The site considered here on Gin, the inhibitor of sigma-G from Bacillales, posed a problem of mixed chemistry. Its loops and short strands placed acidic side chains, which are costly to remove from water, beside aromatic rings and cysteines, which suit nonpolar cover. An antibody Fv had to accommodate both within one interface. No binding was measured, and every structure and outcome below was computed.

The target sequence was: MTSIIDRMISINNYKNKVKWCVICDQGWVEILKEAKSNKLILCCSECESTWEHPNYVHNAEKASSTDELLVEPDDDEIKHWEKYIIER

The starting Fv was: VH: EVQLVESGGGLVQPGGSLRLSCAASGFTFSYYAMHWVRQAPGQGLEWVAYISPYTGSTSYADSVKGRFTISADTSKNTAYLQMNSLRAEDTAVYYCARLNSLTSSGRYRKRESYWGQGTLVTVSS VL: DIQMTQSPSSLSASVGDRVTITCRASQSSYSSFAWYQQKPGKAPKLLIYSASRLASGVPSRFSGSRSGTDFTLTISSLQPEDFATYYCQQWDYPLGVSTFGQGTKVEIK

Co-folded model of the target and the binder:
């Protein structure tokens, strides 16, 4: 029961959030993946500003953008960045 | 299912005050910015204000700045719009909304907007 | 101070027509731009976000595009359920404000 509810909550509640966005102040910066390259990327859920690494998400001047399709990574793909994820 | 329900509209005289409520359900309230958007009879949409639940930051349209205050009570899953010094031009249907937000964490991360039914505020003598 | 100029303010079209609606922002590009549809007595519905991406459940006959400060909504083959009023919206995230265009009413003819 708890794991099913937690999975449903995670789907609706921005799964891999790292920081509240410093650009728009309206969304969560999450770990996502470029569909073509499988490269991990940080992306705001609202304004879609991007960063190359979790260490840079505090810095608005390091923000960029992308036209690439972004998808949810699986847990194994983000394992080395788990320490950056804040409470789900 | 996501639901937003506005209440508190009514008839008020110029210079008066009114407090609107937006009761939210079906989602984790504190994770989403909440907005007020109004529409005068026969007119277009006008964005009014938002509140960022995580920072508590607020922003307002120039037309209401200094007169309106948006707030939220996360324990009640409710956003509020306190409207003071009301003017005839504030007459409108007031919507609360989750604008342009994720509907799921699926592969392509689709977006949707969720709006209440609206509550009518009429400011006239 | 950001202004949105939406055109036309209204148009008449037949089922099957290609319909184009434009918005022009008064300043350079903004970080987010959206299109909404509204039917009488109903709340608005998101159609397009980020200038060109379809919102959830929106038919593929709708598309959005951007050229500089000019934004376009296109309906490739108008359907009976598409008669409505359409609004563009921009967000200026650094200023924390948003502006809607004045709307375009699409009527059957």
């Amino acid at each position: 029961m708890t794991s099913i509810i937690d999975r449903m909550i995670s789907i609706n509640n921005y799964k891999n959030k790292v920081k509240w966005c410093v650009i728009c102040d309206q969304g969560w910066v999450e770990i996502l993946k470029e569909a073509k390259s499988n490269k991990l990327i940080l992306c705001c859920s609202e304004c879609e500003s991007t960063w190359e690494h979790p260490n840079y998400v505090h810095n608005a001047e390091k923000a960029s953008s992308t036209d690439e399709l972004l998808v949810e990574p699986d847990d194994d793909e983000i394992k080395h960045w788990e320490k950056y994820i804040i409470e789900r | 299912e996501v639901q937003l329900v506005e209440s508190g509209g009514g008839l008020v005289q110029p210079g008066g005050s009114l407090r609107l409520s937006c009761a939210a359900s079906g989602f984790t309230f504190s994770y989403y910015a909440m907005h007020w958007v109004r529409q005068a009879p026969g007119q277009g949409l006008e964005w009014v204000a938002y509140i960022s639940p995580y920072t508590g930051s607020t922003s307002y349209a120039d037309s209401v700045k200094g007169r309106f205050t948006i707030s939220a009570d996360t324990s009640k899953n409710t956003a509020y719009l306190q409207m003071n010094s009301l003017r005839a031009e504030d007459t409108a249907v007031y919507y609360c909304a989750r604008l342009n937000s994720l509907t799921s964490s699926g592969r392509y991360r689709k977006r949707e907007s969720y709006w209440g039914q609206g509550t009518l505020v009429t400011v006239s003598s | 101070d950001i202004q949105m100029t939406q055109s036309p303010s209204s148009l008449s079209a037949s089922v099957g027509d290609r319909v184009t609606i434009t918005c022009r922002a008064s300043q350079s590009s903004y970080s987010s731009f959206a299109w909404y549809q509204q039917k009488p007595g109903k709340a608005p519905k998101l159609l397009i976000y980020s200038a060109s991406r379809l919102a959830s459940g929106v038919p593929s006959r709708f598309s959005g595009s951007r050229s500089g400060t000019d934004f376009t909504l296109t309906i490739s083959s108008l359907q009976p359920e598409d008669f409505a009023t359409y609004y563009c919206q921009q967000w200026d995230y650094p200023l924390g404000v948003s502006t809607f265009g004045q709307g375009t009413k699409v009527e059957i003819k």

Binder residues are marked HC (heavy chain) or LC (light chain), and unmarked residues belong to the target; numbering is sequential along each chain rather than by an antibody scheme. Each variant was built on and compared with the reference, the best design up to that point, which was initially the starting Fv.

## HC 109 and LC 93

Introduced into the starting binder, HC R109K and LC Y93L were a predicted setback for binding. In the reference, HC R109 of CDR-H3 formed salt bridges with target E30 and E72 and lay against L32, while LC Y93 of CDR-L3 covered C24 and C47. Lysine keeps the charge but lacks the broad guanidinium group, and leucine offers less flat surface than tyrosine. Either might have mattered, but the variant could not be placed reliably on the target.

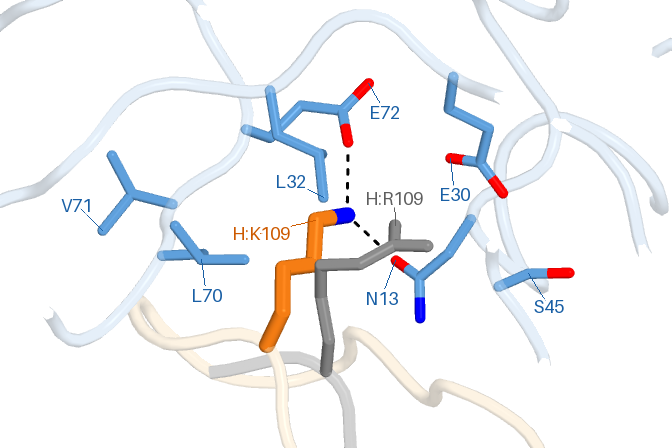
HC R109K is shown near target E30, L32 and E72, with the old side chain gray, the new one orange and target residues blue, as in all the close-ups. Dashes in these pictures mark polar contacts in a single prediction; the description keeps to bonds found in a majority of the models.

## HC 33, 52 and 102

The HC A33S/S52D/L102G replacements sharply reduced predicted affinity, and no dependable binding mode emerged. HC A33 had rested on target Q26, HC S52 had hydrogen-bonded to the side chain and backbone of D25, and HC L102 had contacted Y14. An aspartate facing D25 was the most obvious chemical conflict, although this variant could not separate the three changes.

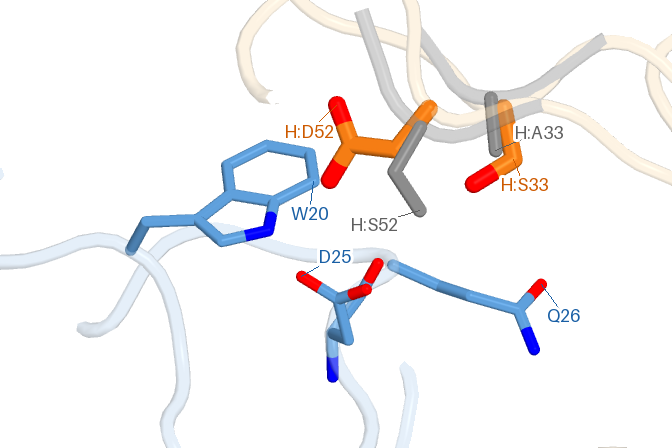
HC S52D and A33S are overlaid on the reference pose near target W20, D25 and Q26.

## HC 101

Taken alone, HC S101T was predicted to bind about as tightly as the reference. The serine, in CDR-H3, only grazed target Y14 and E46, whereas threonine packed against E46. The position apparently had room for a methyl group but gained nothing from it, and serine was kept.

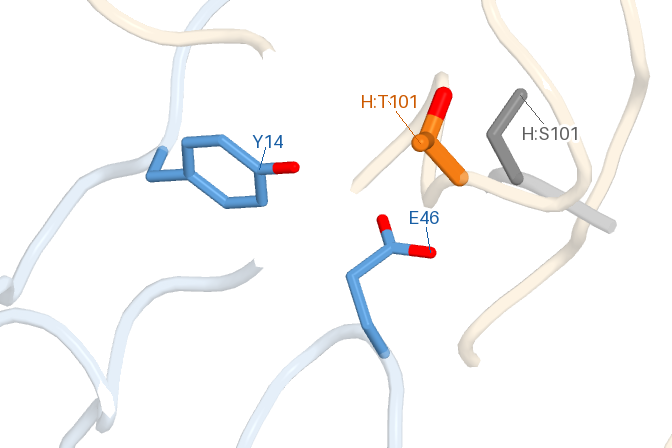
HC S101T is shown with target Y14 and E46.

## HC 52

Benchmarked against the reference, HC S52D ranked far lower for predicted binding. The hydrogen bonds from this CDR-H2 serine to target D25 gave way to an unresolved interface. A carboxylate here would probably repel D25 and be poorly solvated near W20. This replacement was thus sufficient to explain the earlier loss with HC A33S/S52D/L102G, without clearing the other two.

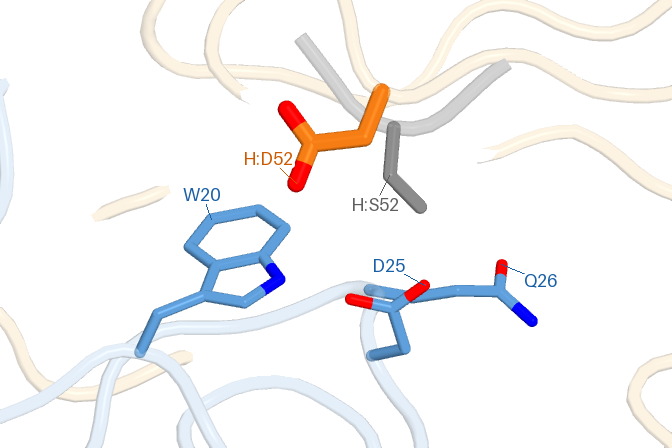
HC S52D is superposed on the reference pose beside target W20, D25 and Q26.

## HC 31, 57 and 100

Swapped into the reference, HC Y31N/S57Y/N100P severely impaired modelled binding and left the orientation of the Fv uncertain. HC Y31 of CDR-H1 had lain across target N13, Y14 and K17, with hydrogen bonds to K17 and, through the backbone, W28. HC S57 had hydrogen-bonded to D25, and HC N100 had only brushed E46. Loss of the ring, crowding near D25 and a proline constraint on CDR-H3 were all plausible causes.

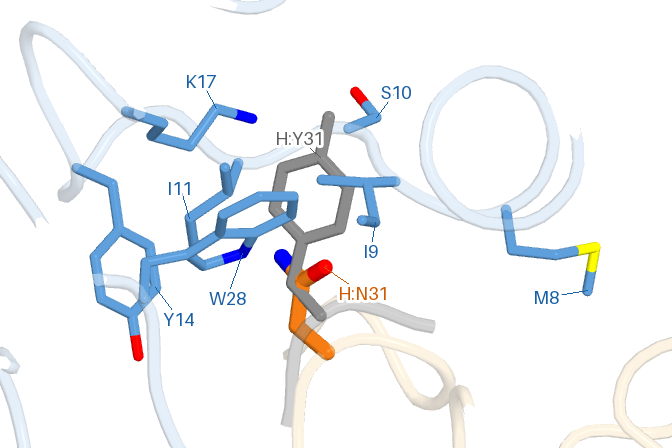
HC Y31N is shown with target residues including Y14, K17 and W28.

## HC 57 and LC 93

Our calculations indicated that HC S57P with LC Y93N strongly disfavored complex formation, and they yielded no trustworthy pose. Proline could not supply the hydroxyl that HC S57 had offered target D25, and might also have distorted CDR-H2. Asparagine was a small, polar substitute for the LC Y93 ring over C24 and C47. Their separate costs remained unknown.

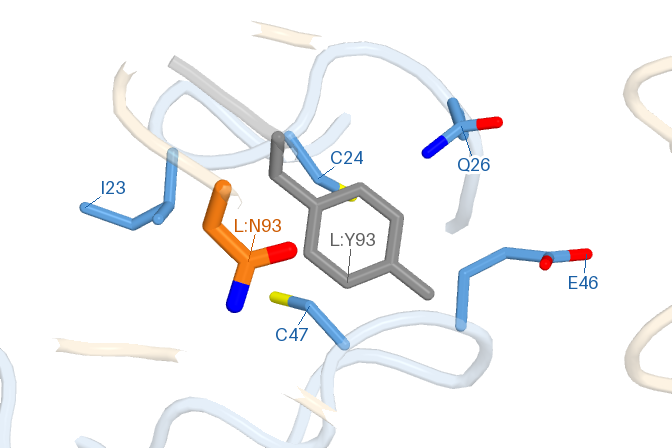
LC Y93N is shown near target I23, C24 and C47.

## HC 57 and 105

Introduced together, HC S57L/S105I set back predicted binding, again without a well-defined complex. Leucine removed the hydrogen-bonding group facing target D25, while isoleucine replaced a CDR-H3 serine that scarcely reached I11. Tyrosine, proline and leucine at HC 57 had now all appeared in poorer variants. This suggested a preference for a small hydroxyl there, though none had been tested alone.

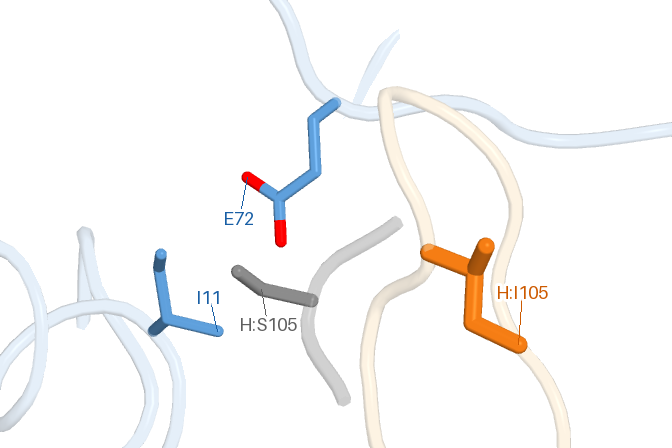
HC S105I is laid onto the reference pose with target I11 and E72.

## HC 55

The HC T55I replacement enhanced predicted affinity, and the variant became the reference. Threonine at this CDR-H2 position had packed on target W20 and hydrogen-bonded to D25; isoleucine kept the packing and gave up the bond. Both side chains are β-branched, so the exchange probably preserved the loop while covering the indole with a more hydrophobic group. That cover seemed to be worth more than the polar contact.

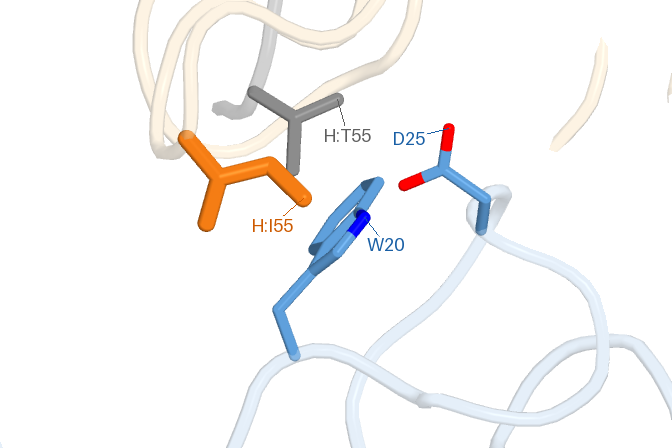
HC T55I is shown beside target W20 and D25.

## HC 26, 33 and 100

Taken as a whole, HC G26L/A33S/N100A was expected to bind less tightly than the reference. HC G26 had made no lasting contact, and leucine lightly touched target M8, I9 and N12. HC S33 turned packing on Q26 into a hydrogen bond, and HC A100 sat more firmly against E46 than asparagine had. These apparent gains did not explain the decline, which may have reflected a conformational cost such as losing the glycine in CDR-H1.

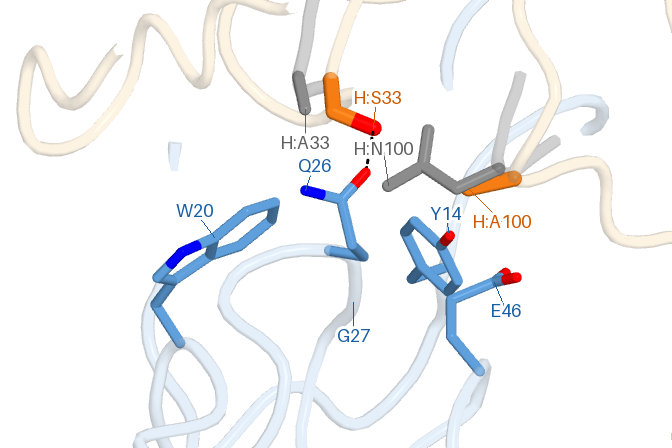
HC N100A and A33S are shown with target residues including Q26 and E46.

## HC 100, 103 and 104

Against the reference, HC N100P/T103V/S104K ranked much lower in the binding predictions and could not be positioned with confidence. HC N100 had made only marginal contact with target E46, and HC T103 and S104 had made no stable contact. The loss therefore pointed to the shape of CDR-H3. Proline at HC 100, present in an earlier large loss as well, was a reasonable but unproven suspect.

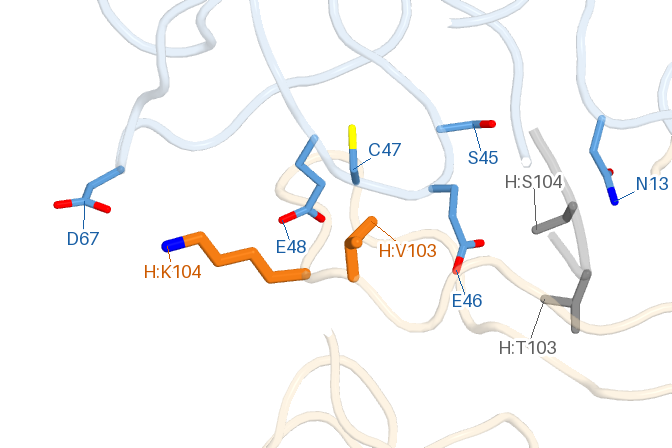
HC S104K and T103V are overlaid on the reference pose with target residues including S45, E46 and E48.

## HC 52 and 99

Swapped into the reference, HC S52A/L99V boosted predicted binding, and both replacements were carried forward. HC S52 had packed on target W20 and hydrogen-bonded to the D25 backbone, whereas alanine retained only the packing. HC V99 just reached E46, where leucine had made no steady contact, and HC R111 lost its hydrogen bond to the S45 backbone. Neither replacement could be credited alone. The serine hydroxyl was evidently dispensable, however, which suggested that the earlier aspartate had done harm through its charge or size.

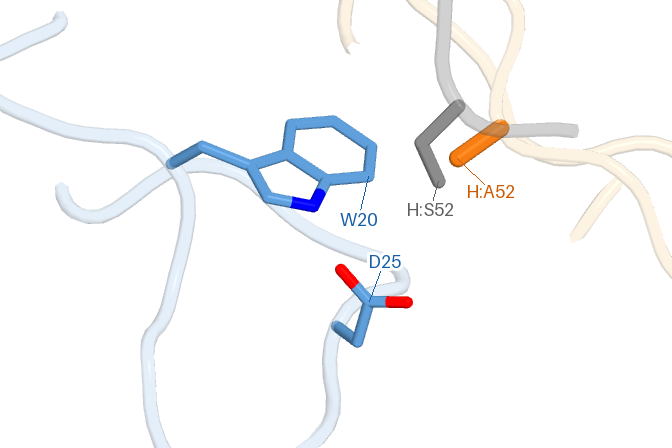
HC S52A is shown with target W20 and D25.

## HC 100 and 109 with LC 50

The calculations indicated that HC N100S/R109Y with LC S50I favored complex formation, and this variant became the reference. HC R109 had formed salt bridges with target E30 and E72, packed on L32 and made a backbone hydrogen bond with L70. Tyrosine instead hydrogen-bonded to E30 and lay against L32, C44 and S45. In CDR-L2, LC I50 packed on E48 where serine had formed a hydrogen bond, and HC S100 lightly touched Y14 as well as E46. Elsewhere, HC L102 gained packing on Y14, while HC R107 and Y108 lost packing on V71 and L69, respectively.

The gain belonged to the three replacements jointly. It nonetheless showed that HC 109 did not require a positive charge. Arginine and tyrosine share a flat, hydrogen-bonding end group that lysine lacks, which may be what this partly nonpolar patch preferred.

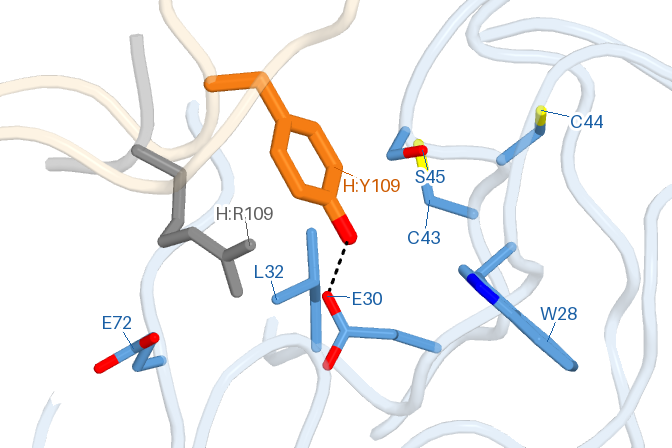
HC R109Y is shown among target residues including E30, L32, C44 and S45.

## HC 28 and LC 53

Introduced into this reference, HC T28R and LC R53K were unfavorable for predicted binding. HC T28 had brushed target S10, and arginine found no consistent partner. LC K53 preserved the salt bridge that arginine had made with E48, while HC L102 lost its packing on Y14. These modest differences did not clearly account for the result.

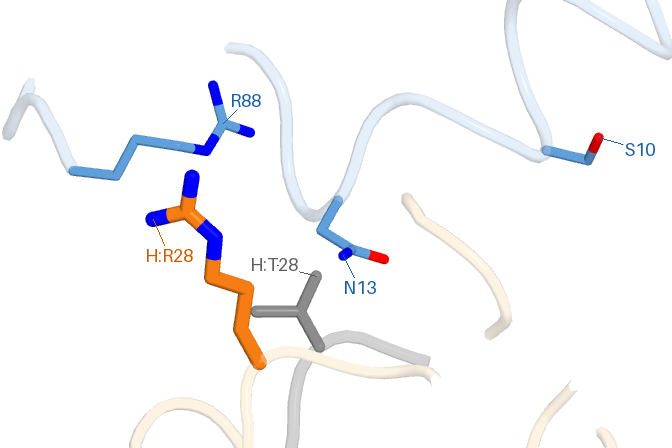
HC T28R is shown with target S10, N13 and R88.

## HC 102

The HC L102S replacement was essentially neutral with respect to predicted affinity and was not adopted. Leucine had packed on target Y14, and serine made no persistent contact. This packing therefore seemed to contribute little, and its loss was unlikely to explain the preceding result.

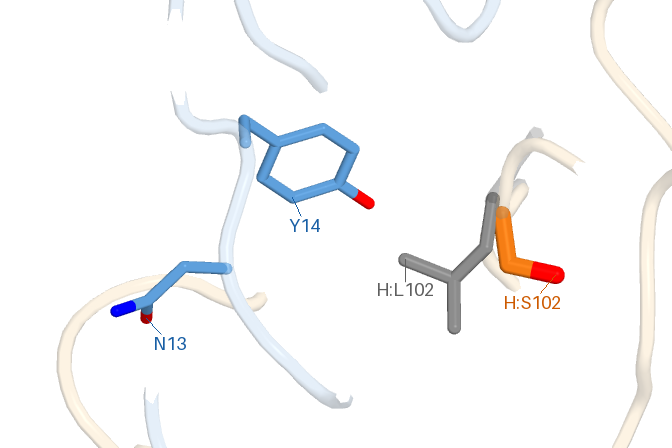
HC L102S is shown with target N13 and Y14.

## HC 52 and 54

Taken as a pair, HC A52G/Y54H was expected to bind far less tightly than the reference, and the Fv adopted a different pose. HC A52 had packed on target W20, and HC Y54 had lain against W28, I86 and E87 while hydrogen-bonding to E87. In the new arrangement, glycine merely grazed D25, and histidine packed on W20 with a backbone hydrogen bond to D25. A smaller ring and a more flexible CDR-H2 may both have undermined the original fit.

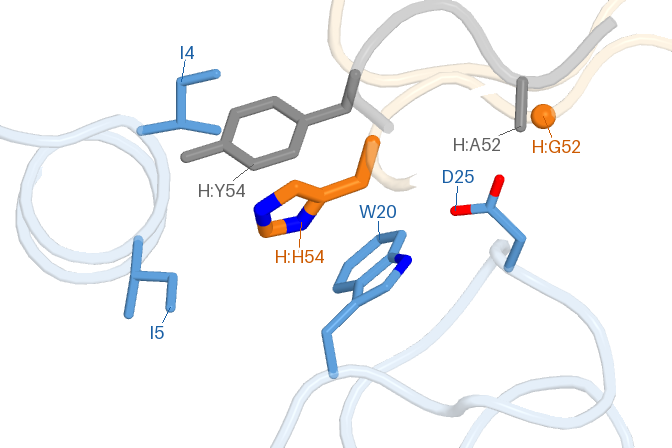
HC Y54H and A52G are shown near target W20 and D25, with the reference binder laid onto the variant's pose.

## Requirements of the site

The best design carried HC S52A/T55I/L99V/N100S/R109Y and LC S50I. Its predicted binding was far better than that of the starting Fv, and its interface was modelled with confidence.

Its sequence was: VH: EVQLVESGGGLVQPGGSLRLSCAASGFTFSYYAMHWVRQAPGQGLEWVAYIAPYIGSTSYADSVKGRFTISADTSKNTAYLQMNSLRAEDTAVYYCARVSSLTSSGRYYKRESYWGQGTLVTVSS VL: DIQMTQSPSSLSASVGDRVTITCRASQSSYSSFAWYQQKPGKAPKLLIYIASRLASGVPSRFSGSRSGTDFTLTISSLQPEDFATYYCQQWDYPLGVSTFGQGTKVEIK

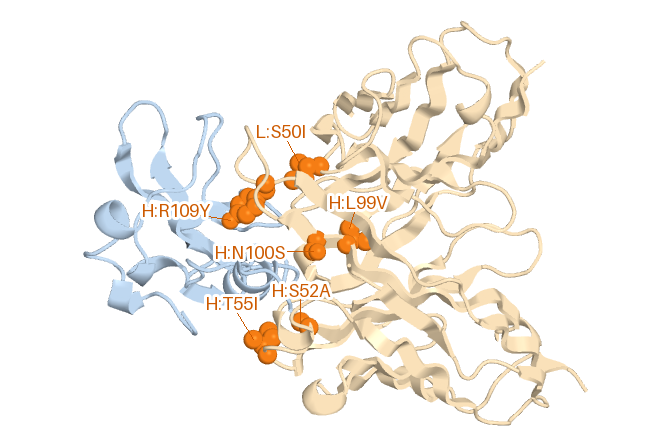
The whole final complex is shown with the target pale blue, the binder pale orange and side chains that differ from the start as orange spheres.

The predictions favored nonpolar cover for target W20, with isoleucine at HC 55 and a small uncharged residue such as alanine at HC 52. They favored tyrosine at HC 109, which combined a hydrogen bond to E30 with packing on L32 and C44, together with serine at HC 100 and isoleucine at LC 50. The modelled interface also rested on tyrosines at HC 31 against K17, HC 54 against W28 and E87, HC 108 against L32 and E48, and LC 93 over C24 and C47. Polar partners remained at the other acids and at Q26: HC Y50 and S57 for D25, HC H35 for Q26, HC S101 and R111 for E46, and LC R53 for E48. HC 101 tolerated threonine, and HC 102 tolerated serine.

The clearest predicted liability was a negative charge at HC 52, facing D25. On the weaker evidence of combined replacements, the predictions also disfavored proline at HC 100, loss of serine at HC 57, glycine at HC 52 and smaller residues in place of the tyrosines at HC 31, HC 54 and LC 93. Despite its acidity, the site was predicted to reward close nonpolar and aromatic packing, even at the cost of some hydrogen bonds and salt bridges.